# An antibody Fv against a DUF6673 protein

We began with an antibody Fv resting against the helices of a DUF6673 domain-containing protein from Lachnospiraceae. Every structure and outcome here was predicted by computer, and none was checked in the laboratory.

The target: MKVKLLGVTLNMNVEELANPDIAKKYEDGIARALIEIVDAGEETVGSEGIRKQCQAVIDTFEDMFGEEDTKKVLGERTNIFRCLDAFDEYVSLYSDVVTPAINERAEKYRRARLNER

The starting design: VH: DVQLQESGPSLVKPSQTLSLTCSVTGDSKFLPKWSWIRKFPGNRLEYMGYVTLTGKAYYNPSLKSRISITRDTSKNQYYLDLNSVTTEDTATYYCANLSYDYWGQGTLVTVSA VL: DIVLTQSPATLSVTPGNSVSLSCRASQSVENKLHWYQQKSHESPRLLIKYASTLESGIPSRFRGRGRGTRFRLSINSVETEDFGMYFCQQSGELPYTFGGGTKLEIK

Modelled complex:
Amino acid sequence: MKVKLLGVTLNMNVEELANPDIAKKYEDGIARALIEIVDAGEETVGSEGIRKQCQAVIDTFEDMFGEEDTKKVLGERTNIFRCLDAFDEYVSLYSDVVTPAINERAEKYRRARLNER
Amino acid sequence: DVQLQESGPSLVKPSQTLSLTCSVTGDSKFLPKWSWIRKFPGNRLEYMGYVTLTGKAYYNPSLKSRISITRDTSKNQYYLDLNSVTTEDTATYYCANLSYDYWGQGTLVTVSA
Amino acid sequence: DIVLTQSPATLSVTPGNSVSLSCRASQSVENKLHWYQQKSHESPRLLIKYASTLESGIPSRFRGRGRGTRFRLSINSVETEDFGMYFCQQSGELPYTFGGGTKLEIK
């Protein structure tokens, strides 16, 4: 099952977020981006604050998914609401997508062992 | 560890706005979706809505435009405002993060003339 | 909204016996059905997530099963600390909804 953000399917499998190195990259990227978004919103007003918040999301997504997939999700001309909506969905990936997928696989394995008895 | 504590008035008059605060402490910085849930007399639970890390909110349509859920990132606080209350809004109100099973202790709010 | 119907409303049991609680959804929620326990004057406590996954720290006498629209919570050898309210909750679609609850009480 591939990762999907804002209805766009990306070139990463959901199970890859269970890899410790990728999970750490995911967590670190969220932490850094959130700090940048909050700082830009509090310290910078107008178009520059919007640009900084968008760039925090863009940088995070490019690091995780690469430039091409990031453009598919966020578009060529970035919009602050699209960027923040994508980021909110991204932060929820583990609890909303990864954990259910892991539990589904574990349930199938447990059921298969019971059938062998 | 993460702890949640609801605070606000225990008594509100009909037609007023019910305003509650959820204060969050511990290692909570990057948890998504922070929810409000209420429990009516008779043990019926209602999911009211959530707010995200970026301030986006979802509201249960049953509450229509009466509800507002907001956040203050610097204080790590989350707020519930419920407008135009009636006695039917009497309930125990909880803030929660359902993804990680964090719940406040709950606060009983009575709406009475 | 997805309606969750729990039965029975009240279940009386002698400690040591086993019980089973039912939750039925008005439409499929896949495995996105969770079980909570709530004792008097306490907050809800997650027991089972995603139909069958035991939450950390919950005793193994609790078991969940089901998929789609029919779910059950089983408690083997009920202990006195298990008495209280049990709620199912779905996260398959917004708004999330809860069942009406089953009260587990001493016989």
């Amino acid at each position: 099952m591939k990762v999907k953000l804002l209805g766009v399917t990306l070139n990463m499998n959901v199970e890859e977020l269970a890899n410790p190195d990728i999970a750490k990259k995911y967590e670190d990227g969220i932490a850094r981006a959130l700090i940048e978004i909050v700082d830009a919103g509090e310290e910078t007003v107008g178009s520059e604050g919007i640009r900084k918040q968008c760039q925090a999301v863009i940088d995070t997504f490019e690091d995780m998914f690469g430039e091409e997939d990031t453009k598919k999700v966020l578009g060529e001309r970035t919009n602050i609401f699209r960027c923040l909506d994508a980021f909110d969905e991204y932060v929820s990936l583990y609890s909303d997508v990864v954990t259910p997928a892991i539990n589904e696989r574990a349930e199938k394995y447990r059921r298969a062992r019971l059938n062998e008895r | 560890d993460v702890q949640l504590q609801e605070s606000g008035p225990s008594l509100v008059k009909p037609s007023q706005t019910l305003s509650l605060t959820c204060s969050v402490t511990g290692d909570s910085k990057f948890l998504p979706k922070w929810s409000w849930i209420r429990k009516f007399p008779g043990n019926r639970l209602e999911y009211m809505g959530y707010v995200t890390l970026t301030g986006k909110a979802y509201y249960n349509p049953s509450l229509k435009s009466r509800i507002s859920i907001t956040r203050d990132t610097s204080k790590n606080q989350y707020y519930l405002d419920l407008n135009s209350v009636t006695t039917e809004d009497t309930a125990t109100y909880y803030c929660a993060n359902l993804s990680y099973d964090y719940w406040g202790q709950g606060t009983l709010v009575t709406v009475s003339a | 909204d997805i309606v969750l119907t729990q039965s029975p409303a009240t279940l009386s049991v002698t400690p040591g016996n086993s019980v089973s609680l039912s939750c039925r959804a008005s439409q499929s929620v896949e495995n996105k059905l969770h079980w909570y326990q709530q004792k008097s004057h306490e907050s809800p406590r997650l027991l089972i997530k995603y139909a069958s996954t035991l939450e950390s720290g919950i005793p193994s006498r609790f078991r969940g099963r089901g998929r789609g629209t029919r779910f059950r919570l089983s408690i083997n050898s009920v202990e006195t600390e298990d008495f209280g309210m049990y709620f199912c909750q779905q996260s398959g679609e917004l708004p999330y909804t809860f069942g009406g609850g089953t009260k587990l009480e001493i016989k």

Numbering runs sequentially along each chain, without an antibody scheme. Binder residues are marked heavy or light; all others belong to the target.

Heavy Pro32 lay against Val91 and Ser92, and heavy Leu53 against Leu34 and Val91. Heavy Thr52 and heavy Thr54 hydrogen-bonded to Asp88, while light Tyr50 covered Thr99, Pro100 and Asn103. Salt bridges joined heavy Lys33 to Asp96, heavy Lys56 to Asp85, and light Arg67 to Glu104.

## Round 1: heavy S99P and light Y50K

Versus the starting design, heavy S99P with light Y50K was predicted to bind worse. Heavy Ser99 had only grazed Ser95, whereas light Tyr50 had hydrogen-bonded to its backbone. The variant could not be placed reliably, so either the lost ring or a constrained CDR-H3 might have been responsible.

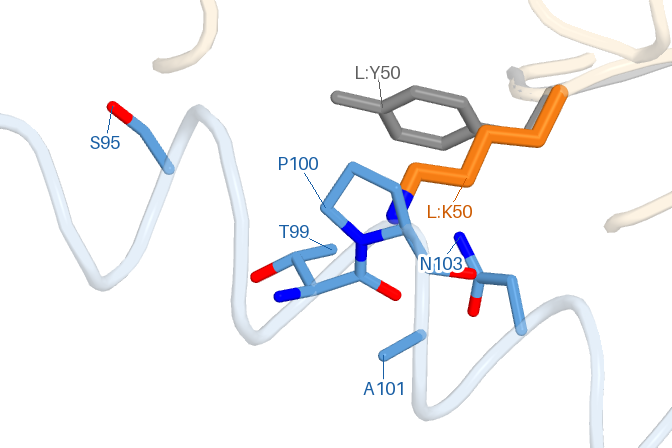
Light Y50K is overlaid on the earlier pose near Ser95, Thr99, Pro100 and Asn103, with the old side chain gray, the new one orange and target residues blue. Dashes in these pictures mark polar contacts in a single prediction; the text goes by what most predictions agree on, which may be fewer bonds.

## Round 2: light Y50W/S52W

Here we modeled light Y50W/S52W, which appeared to enhance binding and became the working design. In CDR-L2, light Trp50 kept the tyrosine's packing but lost its hydrogen bond. Light Ser52 had scarcely reached the target; light Trp52 spread across Asn103, Glu104 and Glu107 and hydrogen-bonded to the Asn103 backbone. The added surface plausibly helped, though neither mutation was tested alone.

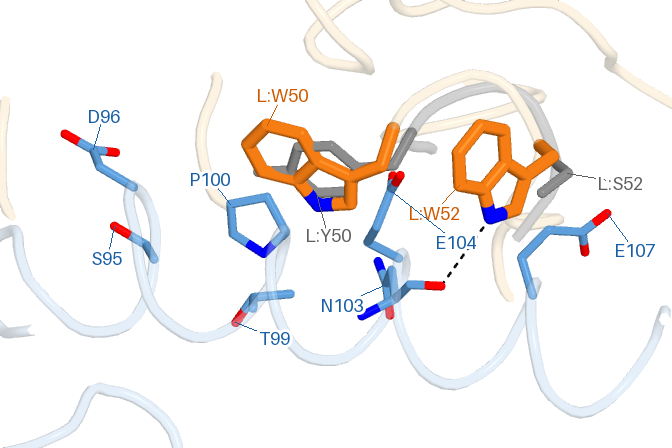
Light Y50W/S52W is shown with Thr99, Pro100, Asn103, Glu104 and Glu107.

## Round 3: heavy L31R/K33R

The heavy L31R/K33R variant was a better predicted binder than the working design and replaced it. In CDR-H1, heavy Arg33 retained the Asp96 salt bridge and added a hydrogen bond to Ser92, as arginine's branched tip allows. Heavy Arg31 brushed Val91, where leucine had made no lasting contact, and heavy Tyr100 settled against Ser95. The credit belonged to the pair.

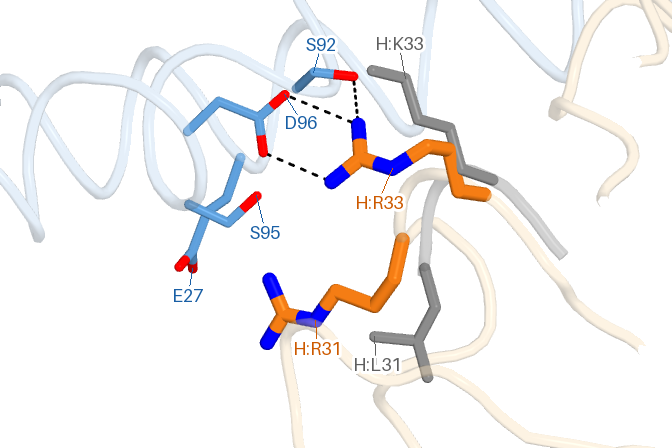
Heavy L31R/K33R is shown with Glu27, Ser92, Ser95 and Asp96.

## Round 4: heavy F30M/P32A and light W52D

In silico, affinity declined sharply with heavy F30M/P32A and light W52D. Heavy Phe30 had rested on hydrophobic Ile30, Ala31 and Leu34, and the other replaced rings had also lain against the target. Light Asp52 may have been repelled by Glu104 and Glu107, but without a trustworthy pose the cause stayed open.

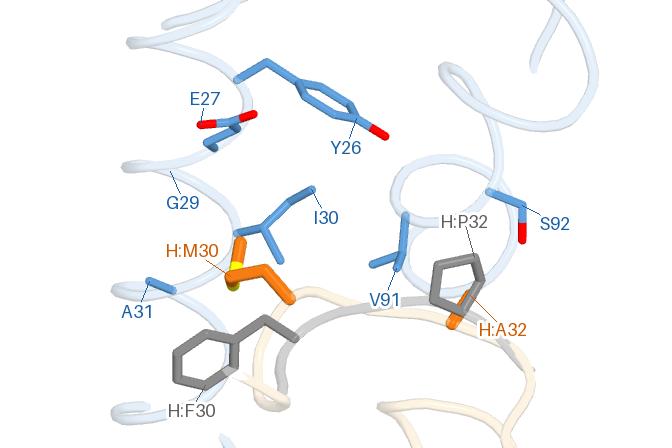
Heavy F30M/P32A is overlaid on the earlier pose near Ile30, Ala31, Val91 and Ser92.

## Round 5: heavy R33H and light W52Y

We next looked at heavy R33H with light W52Y, and the prediction was much weaker binding. Histidine, shorter than arginine and mostly neutral, lost the bonds to Ser92 and Asp96. Light Tyr52 held Glu107 but gave up Asn103 and Glu104. Reduced reach at either site could have contributed.

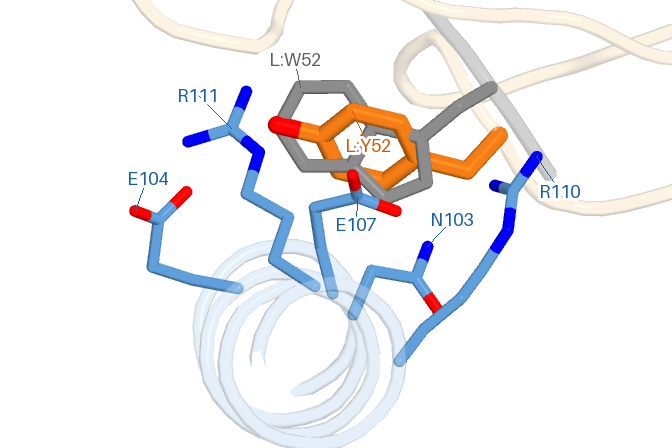
Light W52Y is shown with Asn103, Glu104 and Glu107.

## Round 6: heavy L53V

Versus the working design, heavy L53V was predicted to bind better, and it was carried forward. This CDR-H2 valine kept Leu34 and Val91 and gained Phe87, although heavy Phe30 and heavy Thr73 lost their packing against Leu34. The compact side chain seemed to fit this hydrophobic patch more snugly.

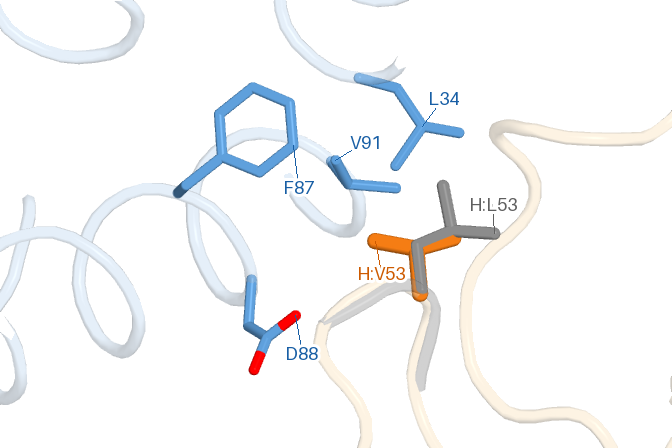
Heavy L53V is shown among Leu34, Phe87, Asp88 and Val91.

## Round 7: heavy P32N/K56Y

The model for heavy P32N/K56Y suggested severely impaired binding. Heavy Asn32 gained hydrogen bonds to Ser92 and the Asp88 backbone, but neutral heavy Tyr56 forfeited the Asp85 salt bridge. Heavy Arg33 also lost Ser92, and heavy Val53 lost Phe87. The new bonds apparently could not repay those losses.

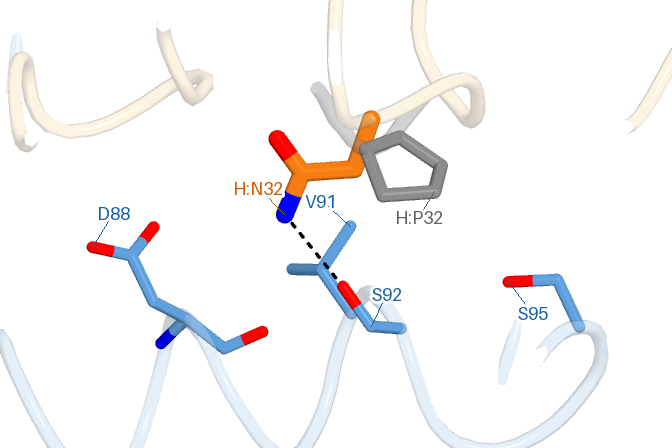
Heavy P32N is shown with Asp88, Val91 and Ser92.

## Round 8: heavy V53N

The heavy V53N variant was a worse predicted binder than the working design. Asparagine kept Leu34 but let go of Phe87 and Val91, and heavy Thr54 lost its backbone hydrogen bond to Asp88. A polar amide probably suited this greasy patch poorly.

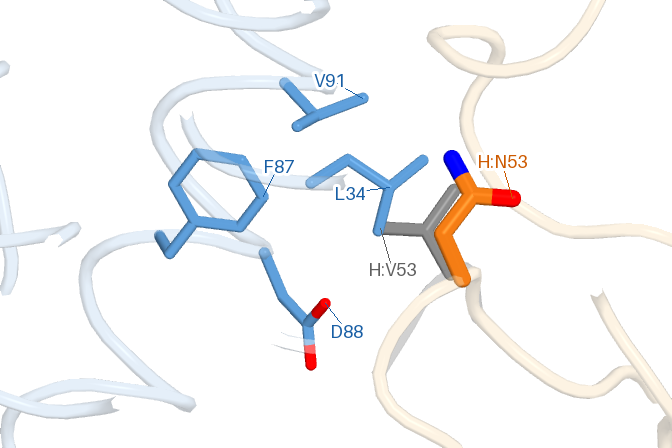
Heavy V53N is shown among Leu34, Phe87, Asp88 and Val91.

## Round 9: heavy K29F and light E30D/N31Q

With heavy K29F and light E30D/N31Q, computed affinity improved, giving a new working design. The mutated residues explained little: heavy Phe29 skimmed Leu34 as lysine had, light Asp30 still had no steady partner, and light Gln31 lost the asparagine's hydrogen bonds to Asn103 and Glu104.

The benefit may have been indirect. Heavy Arg31 formed a salt bridge with Glu27, heavy Thr73 regained Leu34, and light Trp50 traded packing against Thr99 for a hydrogen bond.

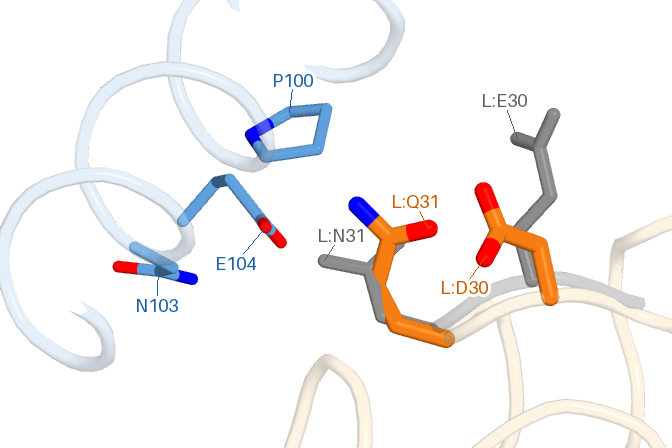
Light E30D/N31Q is shown with Pro100, Asn103 and Glu104.

## Round 10: heavy T52Y

Then came heavy T52Y, and the prediction was reduced binding. Tyrosine still leaned on Asp88 but hydrogen-bonded to Ser92 instead. Its bulk may have displaced the neighboring heavy Val53, which lost Phe87 and Val91.

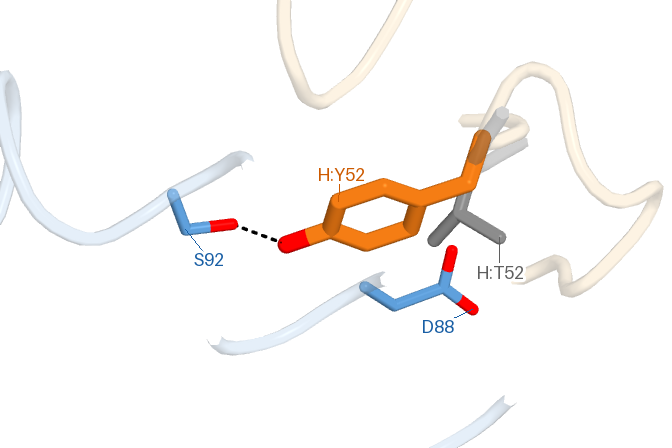
Heavy T52Y is shown beside Asp88 and Ser92.

## Round 11: light W50Y/T53S

Versus the working design, light W50Y/T53S was predicted to bind about equally well, and it was not kept. Light Tyr50 covered much the same surface as tryptophan, with hydrogen bonds to Ser95 and Asn103 replacing that to Thr99. Light Ser53 preserved the threonine's bond to Asn103. Similar chemistry seemed to do a similar job.

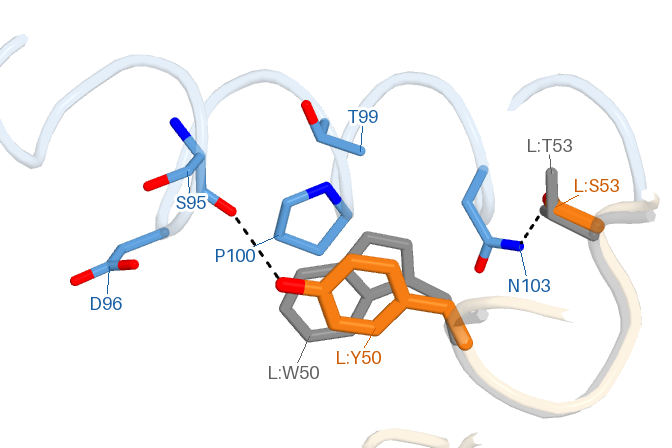
Light W50Y/T53S is shown with Ser95, Thr99, Pro100 and Asn103.

## Round 12: heavy P32S

When modeled, heavy P32S appeared to impair binding greatly. Serine stayed against Val91 but lost Ser92, and the bridge from heavy Arg31 to Glu27 disappeared. Proline restricts the backbone, so it may have been holding CDR-H1 in shape as well as supplying contact.

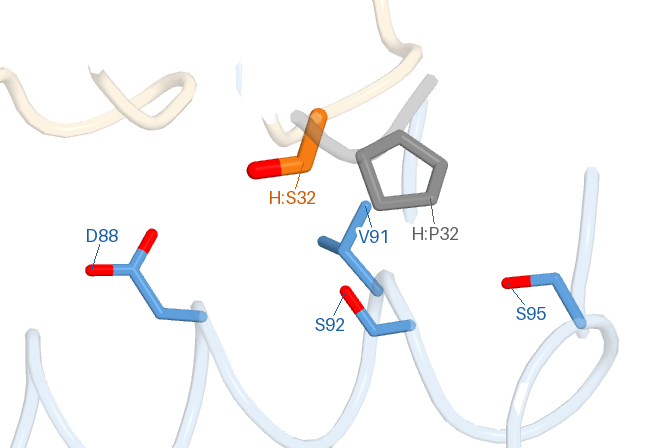
Heavy P32S is shown with Asp88, Val91, Ser92 and Ser95.

## Round 13: light Q31S

The light Q31S variant was predicted to be about as good a binder as the working design, which stayed in place. In CDR-L1, serine hydrogen-bonded to Glu104, which glutamine had only brushed, while light Trp50 lost its bond to Thr99. The changes may have canceled out.

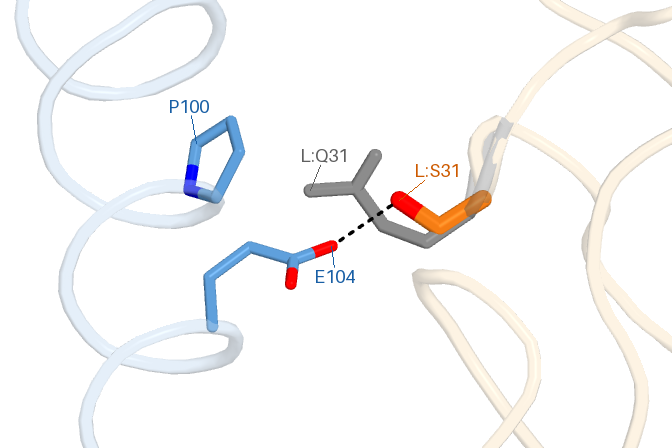
Light Q31S is shown beside Pro100 and Glu104.

## Round 14: heavy V53M

In silico, the heavy V53M variant's affinity declined relative to the working design. Methionine kept all of valine's partners and even reached Ile30. However, heavy Phe30 lost Ala31, heavy Arg31 lost Glu27, and heavy Thr54 lost its backbone bond to Asp88. The longer side chain probably fitted at its neighbors' expense.

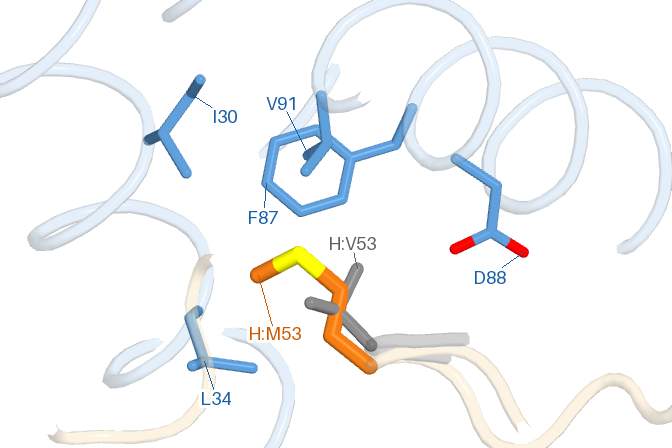
Heavy V53M is shown among Ile30, Leu34, Phe87 and Val91.

## Round 15: heavy P32L

We looked at heavy P32L, and the prediction was far weaker binding. Where proline had nestled against Val91 and Ser92, leucine gave no dependable pose to inspect. Taken with the serine result, this suggested that the ring's shape mattered beyond its hydrophobicity.

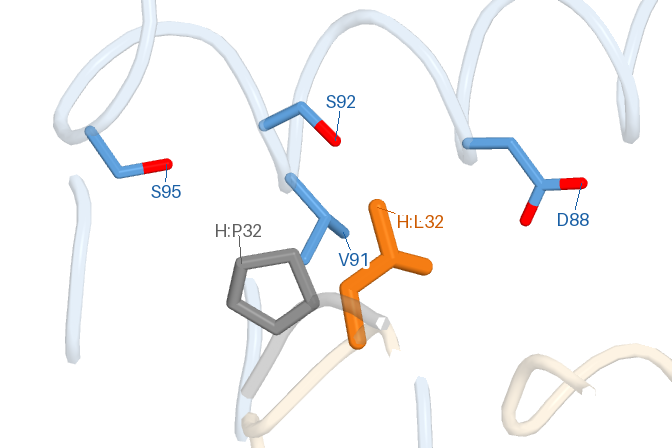
Heavy P32L is overlaid on the earlier pose near Asp88, Val91 and Ser92.

## What this target wants

The best design came from round 9 and carried heavy K29F/L31R/K33R/L53V and light E30D/N31Q/Y50W/S52W. It was predicted to bind far better than the start, with a confidently modeled interface.

The final design: VH: DVQLQESGPSLVKPSQTLSLTCSVTGDSFFRPRWSWIRKFPGNRLEYMGYVTVTGKAYYNPSLKSRISITRDTSKNQYYLDLNSVTTEDTATYYCANLSYDYWGQGTLVTVSA VL: DIVLTQSPATLSVTPGNSVSLSCRASQSVDQKLHWYQQKSHESPRLLIKWAWTLESGIPSRFRGRGRGTRFRLSINSVETEDFGMYFCQQSGELPYTFGGGTKLEIK

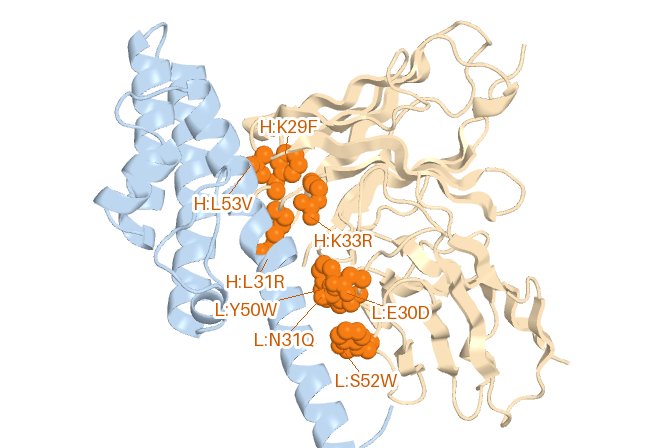
The final complex is shown with the target pale blue, the binder pale orange and side chains that differ from the start as orange spheres.

The predictions most clearly favored proline at heavy 32, compact hydrophobic valine at heavy 53, and small, hydrogen-bonding threonine at heavy 52, which shared Asp88 with heavy Thr54. Combined mutations pointed, less directly, to arginine at heavy 33 facing Asp96, lysine at heavy 56 facing Asp85, tryptophan at light 52, and either tyrosine or tryptophan at light 50.

They argued against replacing heavy Pro32, putting a bulky ring at heavy 52, making heavy 53 polar or long, and surrendering salt bridges to the target's acidic residues. Overall, they favored a snug hydrophobic center flanked by positive charges, with broad aromatic rings along the stretch from Thr99 to Glu107.